Q: The target is the KfrA N-terminal DNA-binding domain-containing protein from Succinatimonas. What are the two starting sequences?

A: The target sequence is: MTQDSTQNTINELLKIAAELTAKGITPGVATLKTHLNKPVSLPLIIEAVKLWKTLDKDSIKQAVNSVLNNADKPTSQVMNEENSTSASNELSELKNEISSLRSEIELLRHEIGNLTAALKNL
The starting antibody, heavy chain (H:) then light chain (L:), each numbered sequentially, is: VH: EVQLLESGGRLVQPGGSLTLSCAASGFTFIRTMMSWLRQAPGKGLEWVSGILPFSFLIYYAASVKGRFTISRDNSKNTLYLQMNSLTADDTAVYYCAKNGPDEDKRGAFTYWGQGTLVTVSS VL: DIQMTQSPSTLSASVGDRVNITCRASQSIDDYLAWYQQKPGKAPKFLMYKVSNRATGVPSRFSGSGSGTEFTLTISSLQPDDFATYYCQHSGSRPYTFGQGTKVEIK

The two are predicted to dock like this:
């Protein structure tokens, strides 16, 4: 896969992450995977999640605003989470599962962190 | 080893245009946030522009926004800075820099090139 | 934008001296503070990050302290290689800004 194809795929995944964040859903491997309309290799999904988690607040806001500006403006329905479709309910359940998996991943990352620190400047 | 080499600095007239290049090696370029910085003769350092991994987001200092364009060619491991509408205030040594890979170093400039001099004078 | 102010602007010292350089931020930057060393005609060199962490290869005589708005770079026993200009930089948000520099000169 070319570097341009990899860049396009990662940026598409980050756009999905911004869309999820705009809806109050924390992006993760499972939530990105269920929102794709084509197969993407697991390493690329993991890389996109890793990159998203390292973004500063400014970058997250900018990405979310970009996604909102590109969509048609929905009705300004402020109020009611219960107007959500069946898909939105499924996303909430996946968000909870991802939170649990994230706790497990954080423990693993802590154990690996010292090993990879010297390599990050290659 | 990480190496960054800027080129393209020269004397230009006010209102002129110039493109700087930075050849990068020794690290995974597409996955690395890159920045341009500058230092006017005898003066301090100024951050000019940054481009995130995979070109996901691009940032500019207020002093150059609208006049400068940062870009990267990941197939050539090359960072670019297109400079338009140049003024005497843009006279400086321009540095290409690699940002760090994690939250602790992402806003820091962990490796620098040797710089290329841009002089804007009639 | 967050303004970074260093003091002193110039510092004269002898080999073996303890040197302190102060950096002040116009508003809190928590611990997102980096330091750079620059010798004449050369590019800046990454020295410290997150206040107190030394970059790879930086001797242990360099240490950093502080938080919030006031930070200090200390060189515990100045060596000939340490005569240079030092810059602090807030690294937490854009625009990233630098102090005006502190030149450490031989007395």
All structures and binding outcomes discussed here are computed by a prediction model; none has been measured in the laboratory.

Q: Trial 1 makes two mutations to the start: H:Arg31 to Tyr in CDR-H1 and H:Leu57 to Ile in CDR-H2. How does the pair fare?

A: It is predicted to diminish binding, so the start remains the best design so far. H:Arg31 packs against the target's Glu47 and forms a salt bridge with it. Tyr keeps the packing but loses the salt bridge, probably because it carries no positive charge. H:Ile57 still packs on the target's Ser59 and Gln62, as Leu did. With both changed at once, the loss can't be assigned to either.

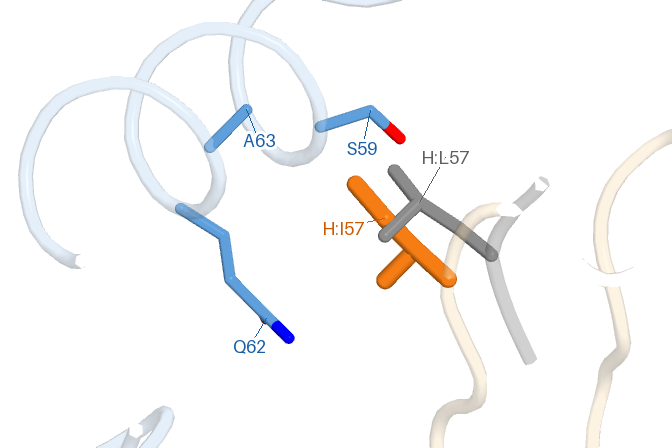
H:Leu57 to Ile beside the target's Ser59, Gln62 and Ala63, with the old side chain gray, the new one orange and the target blue. Here and below, any dashes link polar atoms that lie close in one sampled model; the text goes by what most predictions agree on, which may be fewer bonds.

Q: Trial 2 also starts from the original antibody, with H:Phe27 to Ile and H:Arg31 to Leu, both in CDR-H1. What happens?

A: The double mutant underperforms in silico by a large margin and is dropped. Position 27 has no steady contact with the target before or after. At position 31, Leu loses the salt bridge to the target's Glu47 and keeps only slight contact with it. An uncharged, greasy side chain is likely a poor partner for an acid, though H:Phe27 to Ile could also contribute.

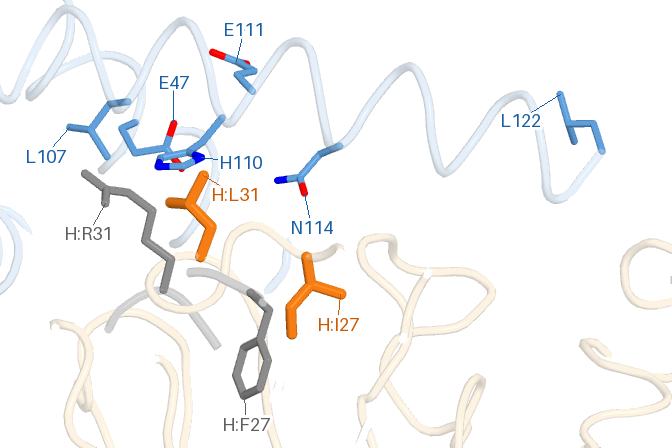
H:Arg31 to Leu and H:Phe27 to Ile, with target residues including Glu47, Leu107 and His110.

Q: Trial 3 tests a single mutation on the start, H:Tyr111 to Arg in CDR-H3. Does it matter?

A: It is predicted to be tolerated, with binding about the same, and the start stays in place. Neither Tyr nor Arg at this position makes a steady contact with the target. That probably explains why even a change from an aromatic ring to a positive charge has so little effect.

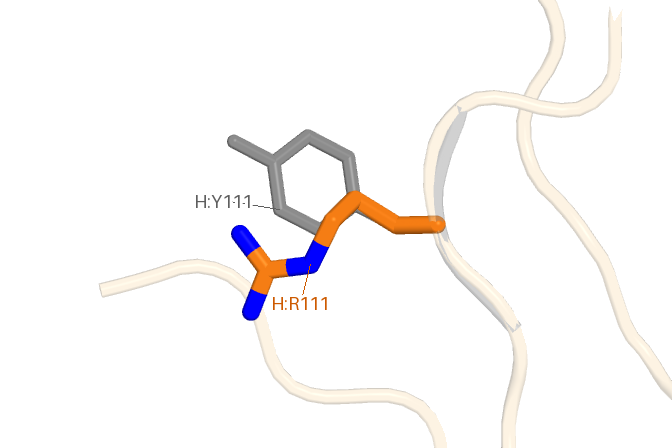
H:Tyr111 to Arg, with the old binder laid onto the new pose and no target residue close enough to be drawn.

Q: Trial 4 returns to the start and pairs H:Arg106 to Leu in CDR-H3 with L:Tyr32 to Asp in CDR-L1. What is the outcome?

A: The pair is predicted to boost binding and becomes the best design so far. H:Arg106 had hydrogen-bonded through its side chain to the backbone of the target's Thr54; Leu packs on Asp56 instead. Position L:32 has no steady target contact in either form. Nearby, H:Tyr59 gains a hydrogen bond to the backbone of Ser59, while the backbone of L:Arg94 gains one to Asp58. These shifts may help, but the trial doesn't show which mutation matters.

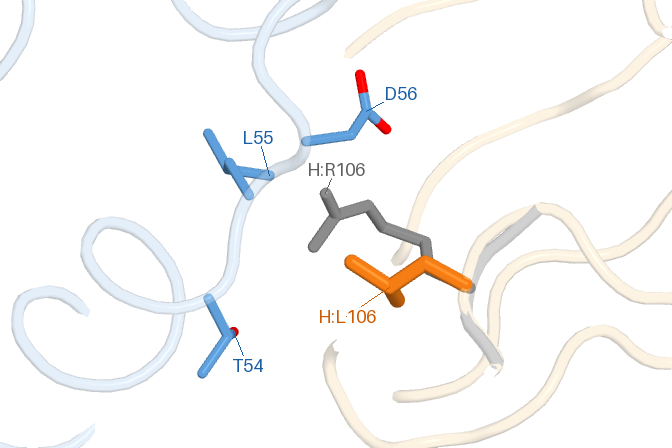
H:Arg106 to Leu near the target's Thr54, Leu55 and Asp56, with the old binder laid onto the new pose.

Q: Trial 5 builds on that design. It puts Arg back at H:106 and adds H:Pro101 to Arg, also in CDR-H3. How does this compare?

A: This pair underperforms in silico, and the trial 4 design is kept. H:Arg106 recovers its hydrogen bond to the backbone of the target's Thr54 and packs on Thr54 and Asp56. H:101 has no steady target contact as Pro or as Arg. Elsewhere, L:Arg94 loses its salt bridge with Asp58, which may be part of the cost. The two mutations remain unseparated.

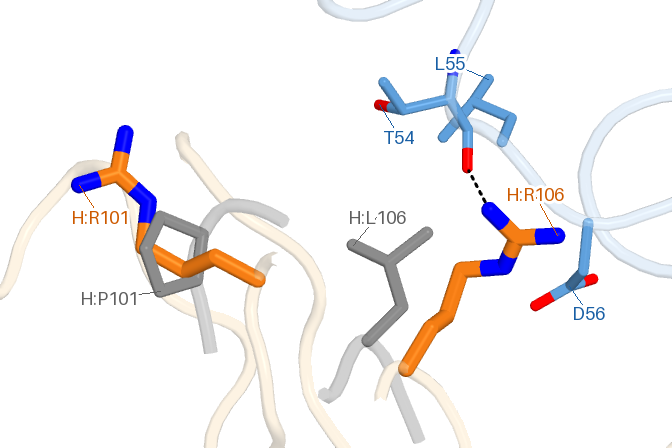
H:Leu106 to Arg and H:Pro101 to Arg, with the target's Thr54, Leu55 and Asp56.

Q: Trial 6 changes two CDR-H2 positions in the best design so far: H:Phe54 to Thr and H:Leu57 to Arg. What is predicted?

A: The combination is predicted to be highly damaging and goes no further. Before it, H:Phe54 packs on the target's Gln7, Ile10 and Leu51, and its backbone hydrogen-bonds to Asn11. H:Leu57 packs on Ser59 and Gln62. The double mutant has no reliably predicted binding position, so its contacts can't be compared. One plausible factor is the loss of two greasy side chains, one of them aromatic.

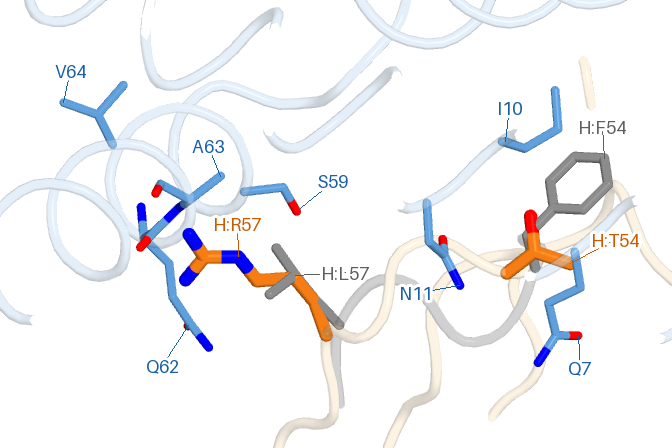
H:Phe54 to Thr and H:Leu57 to Arg laid onto the earlier design's pose, near target residues including Gln7, Ile10, Asn11, Ser59 and Gln62.

Q: Trial 7 makes H:Arg31 to Tyr by itself, on the trial 4 design. What does the single mutation show?

A: It is predicted to diminish binding strongly, and Arg is retained. Tyr still packs on the target's Glu47, but the salt bridge is gone. With no partner mutation to share the blame, this result is consistent with a positive charge being valuable opposite that acid.

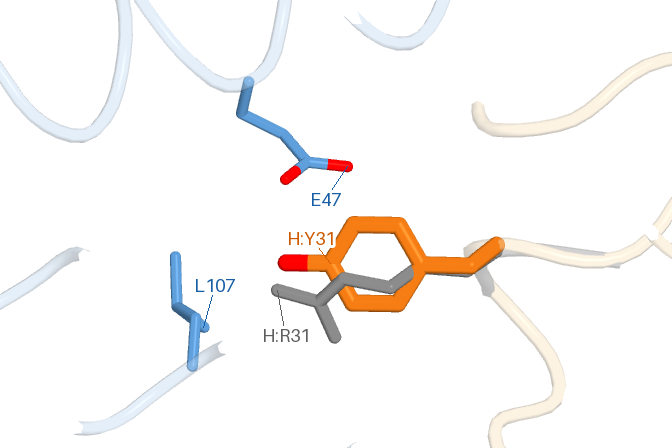
H:Arg31 to Tyr near the target's Glu47 and Leu107, with the old binder laid onto the new pose.

Q: Trial 8 replaces one aromatic residue with another in the best design so far: H:Phe54 to Tyr in CDR-H2. Is there a difference?

A: There is: Tyr outperforms Phe in silico and gives the new best design so far. It keeps the packing on the target's Gln7, Ile10 and Leu51, along with the backbone hydrogen bond to Asn11. It also packs on Glu47 and hydrogen-bonds to it. Tyr's added hydroxyl likely lets the ring stay among greasy neighbors while also satisfying a polar one.

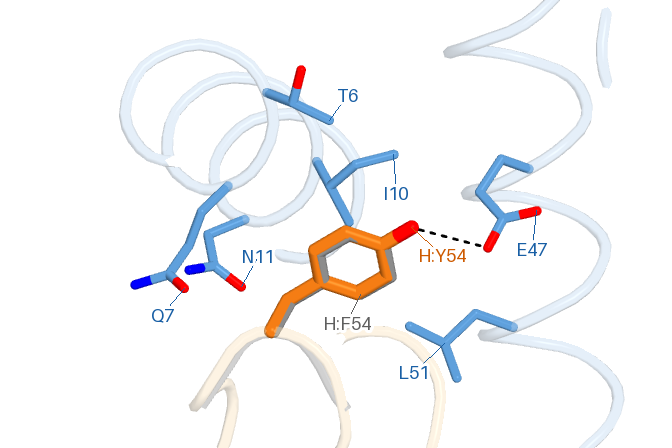
H:Phe54 to Tyr among the target's Thr6, Gln7, Ile10, Asn11, Glu47 and Leu51, with the old binder laid onto the new pose.

Q: Trial 9 works from that Tyr54 design and combines H:Arg31 to Tyr with L:Gly92 to Asp in CDR-L3. What follows?

A: Binding is predicted to be worse, so neither mutation is carried forward. H:Tyr31 now hydrogen-bonds to the target's Glu47 as well as packing on it, but the salt bridge is lost. L:Asp92 gains a salt bridge with the target's Lys57, where Gly had no steady contact. The new contacts evidently don't make up the difference; losing Arg's charge may weigh more, though the pair can't prove it.

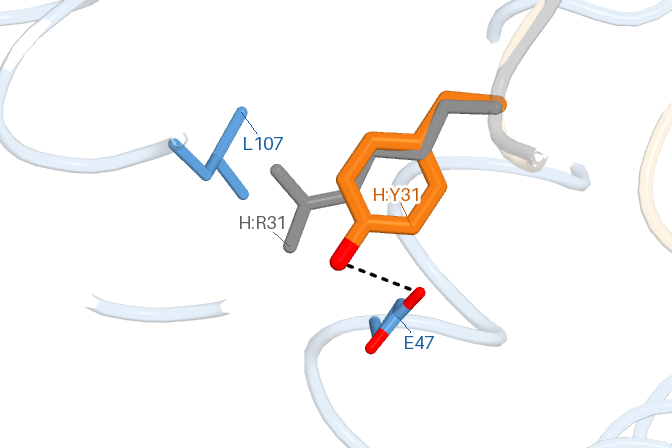
H:Arg31 to Tyr near the target's Glu47 and Leu107, with the old binder laid onto the new pose.

Q: Trial 10 tries H:Thr32 to Ser in CDR-H1 on the best design so far. What does this small change do?

A: Very little: it is predicted to be tolerated, at about the same level, and the Tyr54 design stays. Neither residue has a steady contact with the target. Thr and Ser are also similar, both small and carrying a hydroxyl, so a near-neutral result is unsurprising.

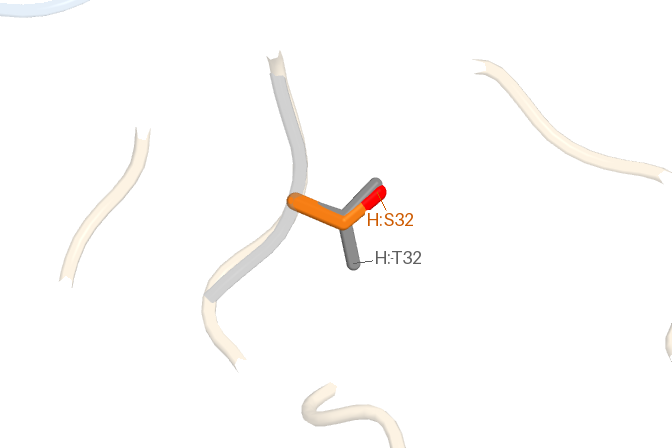
H:Thr32 to Ser, with the old binder laid onto the new pose and no target residue close enough to be drawn.

Q: Trial 11 moves to the light chain, with L:Ser93 to Arg in CDR-L3 on the same best design. What is the prediction?

A: The mutation is predicted to be severely damaging and is rejected. Ser93 makes only slight contact with the target's Asp58, and so does Arg93. A positive charge near an acid might have been expected to help, yet no salt bridge appears. The listed contacts don't explain the size of the loss.

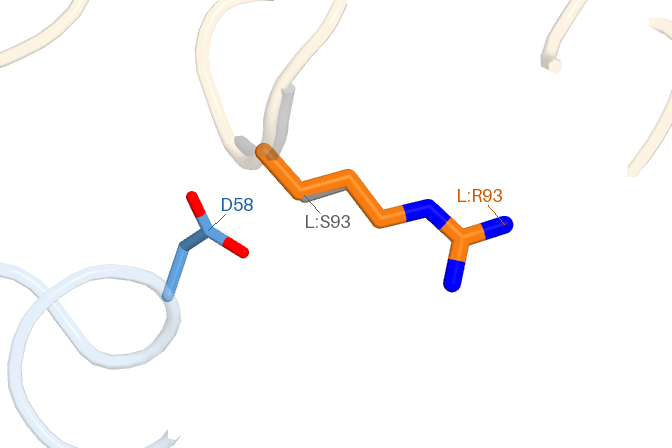
L:Ser93 to Arg near the target's Asp58, with the old binder laid onto the new pose.

Q: Trial 12 repeats L:Ser93 to Arg on the best design so far, this time together with L:Gly92 to Asp. Does the pair behave differently?

A: The pair still underperforms in silico and isn't adopted. L:Asp92 makes no steady target contact here, and L:Arg93 again only grazes Asp58. Next to them, L:Arg94 loses its salt bridge with Asp58. The new negative charge at L:92 may compete for that arginine, but this is only a possibility.

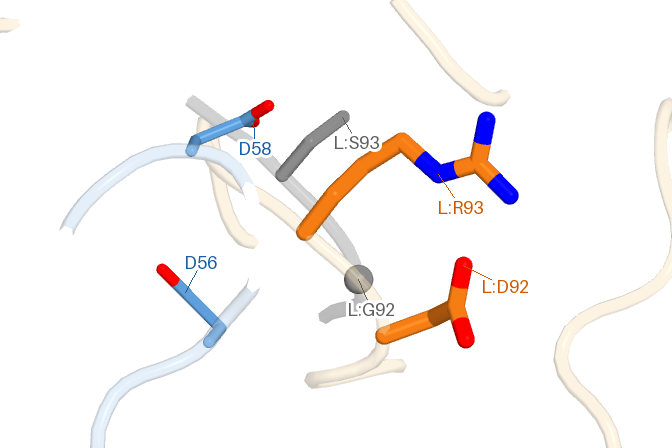
L:Ser93 to Arg and L:Gly92 to Asp near the target's Asp56 and Asp58.

Q: Trial 13 alters both chains of the best design so far: H:Tyr59 to Pro in CDR-H2 and L:Arg94 to Ile in CDR-L3. How does it rank?

A: Far below the best design so far, which is unchanged; the pair is predicted to be very damaging. H:Tyr59 had hydrogen-bonded to Ser59, including its backbone, and packed on Gln62. L:Arg94 had formed salt bridges with Asp56 and Asp58, plus a backbone hydrogen bond to Asp58. The mutant has no trustworthy predicted pose. Pro lacks Tyr's hydroxyl and Ile lacks Arg's charge, so either loss could matter.

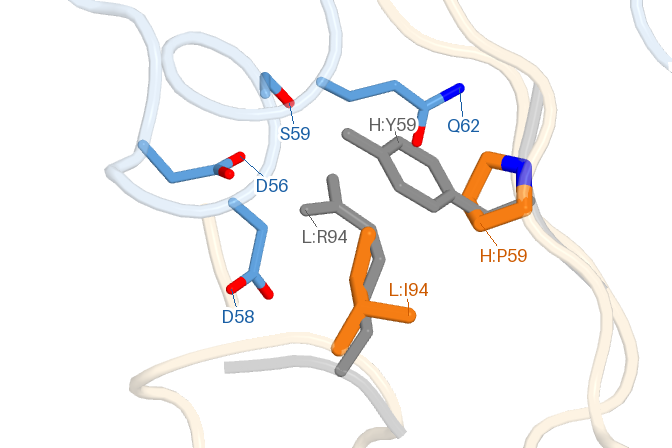
L:Arg94 to Ile and H:Tyr59 to Pro laid onto the earlier design's pose, with the target's Asp56, Asp58, Ser59 and Gln62.

Q: Trial 14 shortens two side chains in the best design so far, with H:Leu57 to Ser and L:Ser93 to Gly. What is the effect?

A: It is predicted to diminish binding by a large margin, and both are discarded. H:Ser57 loses Leu's packing on the target's Ser59 and Gln62, probably because it is smaller. L:Gly93 keeps the same slight contact with Asp58. L:Tyr96 gains a hydrogen bond to Asp56, but H:Phe56 loses its packing on Leu55 and L:Arg94 its salt bridge with Asp58. The separate contributions are unknown.

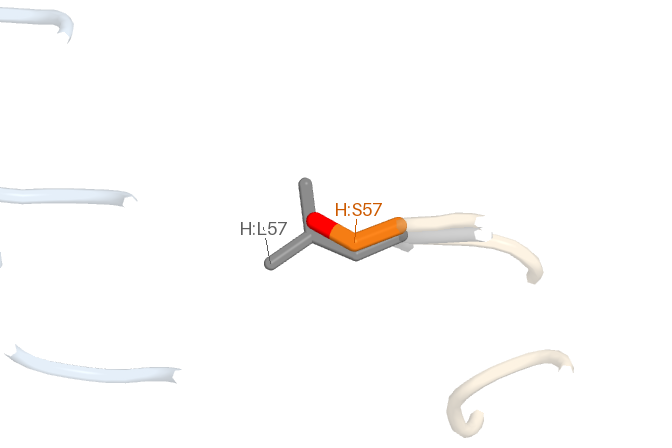
H:Leu57 to Ser, with the old binder laid onto the new pose and no target residue close enough to be drawn.

Q: Trial 15 places Gln at two CDR-H2 positions of the best design so far: H:Tyr54 to Gln and H:Leu57 to Gln. Can polar side chains serve here?

A: Not in this prediction: the double mutant ranks far worse, and the binder settles in a different pose. H:Gln54 hydrogen-bonds to the target's Gln7, keeps the backbone bond to Asn11 and packs on Leu14 and Leu51, but loses Ile10 and Glu47. H:Gln57 packs on Ala63 and hydrogen-bonds to Ser66. These polar contacts probably don't replace the lost aromatic and greasy surface.

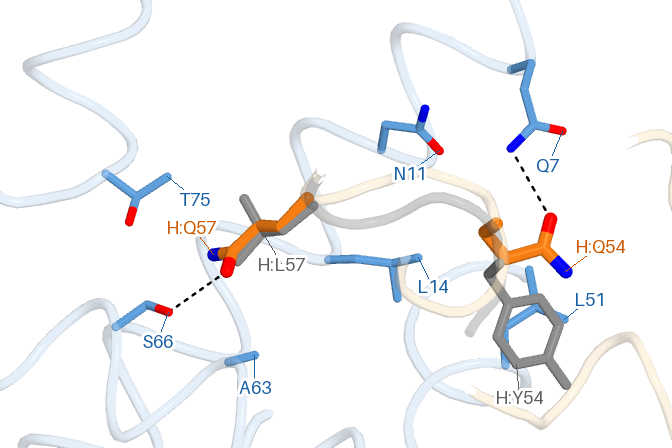
H:Tyr54 to Gln and H:Leu57 to Gln, near target residues including Gln7, Asn11, Leu14, Leu51, Ala63 and Ser66.

Q: Trial 16 takes the best design so far and makes H:Tyr54 to Phe with H:Leu106 to Gly. What results?

A: This pair is predicted to be damaging, and the Tyr54 design stands. H:Phe54 retains the packing on Gln7, Ile10, Glu47 and Leu51 and the backbone hydrogen bond to Asn11, but loses the hydrogen bond to Glu47. H:Gly106 gives up Leu's slight contact with Thr54 and Asp56. Losing Tyr's hydroxyl fits the result, with Gly's missing side chain a possible second cause.

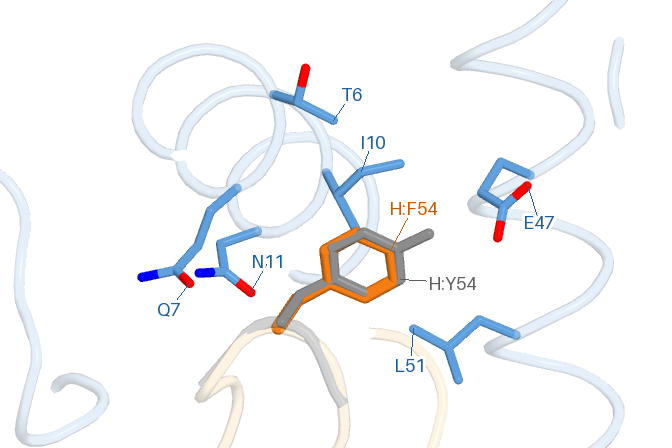
H:Tyr54 to Phe among the target's Thr6, Gln7, Ile10, Asn11, Glu47 and Leu51, with the old binder laid onto the new pose.

Q: Which design is the overall best?

A: The one from trial 8, carrying H:Phe54 to Tyr, H:Arg106 to Leu and L:Tyr32 to Asp. It is predicted to bind far better than the start. Its sequence is: VH: EVQLLESGGRLVQPGGSLTLSCAASGFTFIRTMMSWLRQAPGKGLEWVSGILPYSFLIYYAASVKGRFTISRDNSKNTLYLQMNSLTADDTAVYYCAKNGPDEDKLGAFTYWGQGTLVTVSS VL: DIQMTQSPSTLSASVGDRVNITCRASQSIDDDLAWYQQKPGKAPKFLMYKVSNRATGVPSRFSGSGSGTEFTLTISSLQPDDFATYYCQHSGSRPYTFGQGTKVEIK

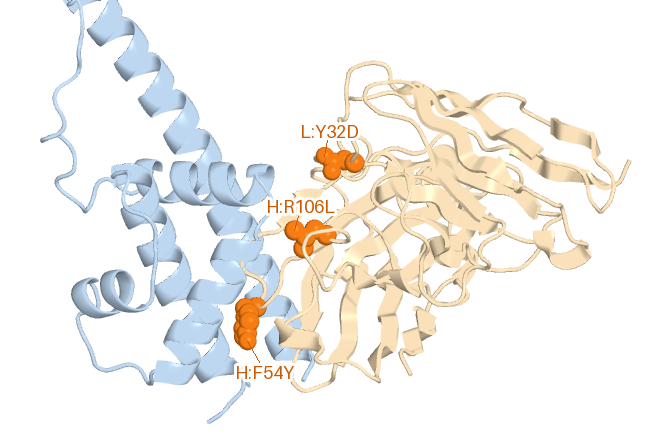
The whole final complex, with the target pale blue, the binder pale orange and the side chains that differ from the start shown as orange spheres.

Q: What, then, does this target want from a binder?

A: The predictions favor a greasy, aromatic CDR-H2 flanked by positive charges. At H:54, an aromatic ring suits the surface around Ile10 and Leu51, and Tyr does better than Phe by also reaching Glu47. H:Phe56 packs on Leu14, Trp52, Leu55 and Ala63, though it was never mutated. At H:57, Leu is the safest choice: Ile, Arg, Ser and Gln all accompany losses, but always beside another mutation.

Arg is favored at H:31, opposite Glu47; Tyr alone is much worse. L:Arg94 faces Asp56 and Asp58, and H:Tyr59 bonds to Ser59. Both look worth keeping, although they were only replaced together. Leu at H:106 is promising but unproven, since it arrived with L:Asp32 and each replacement also came in a pair.

What to avoid is Arg at L:93, and probably the loss of charge at H:31 or of the aromatic ring at H:54. Changes at H:32 and H:111, away from steady contact, appear to matter little.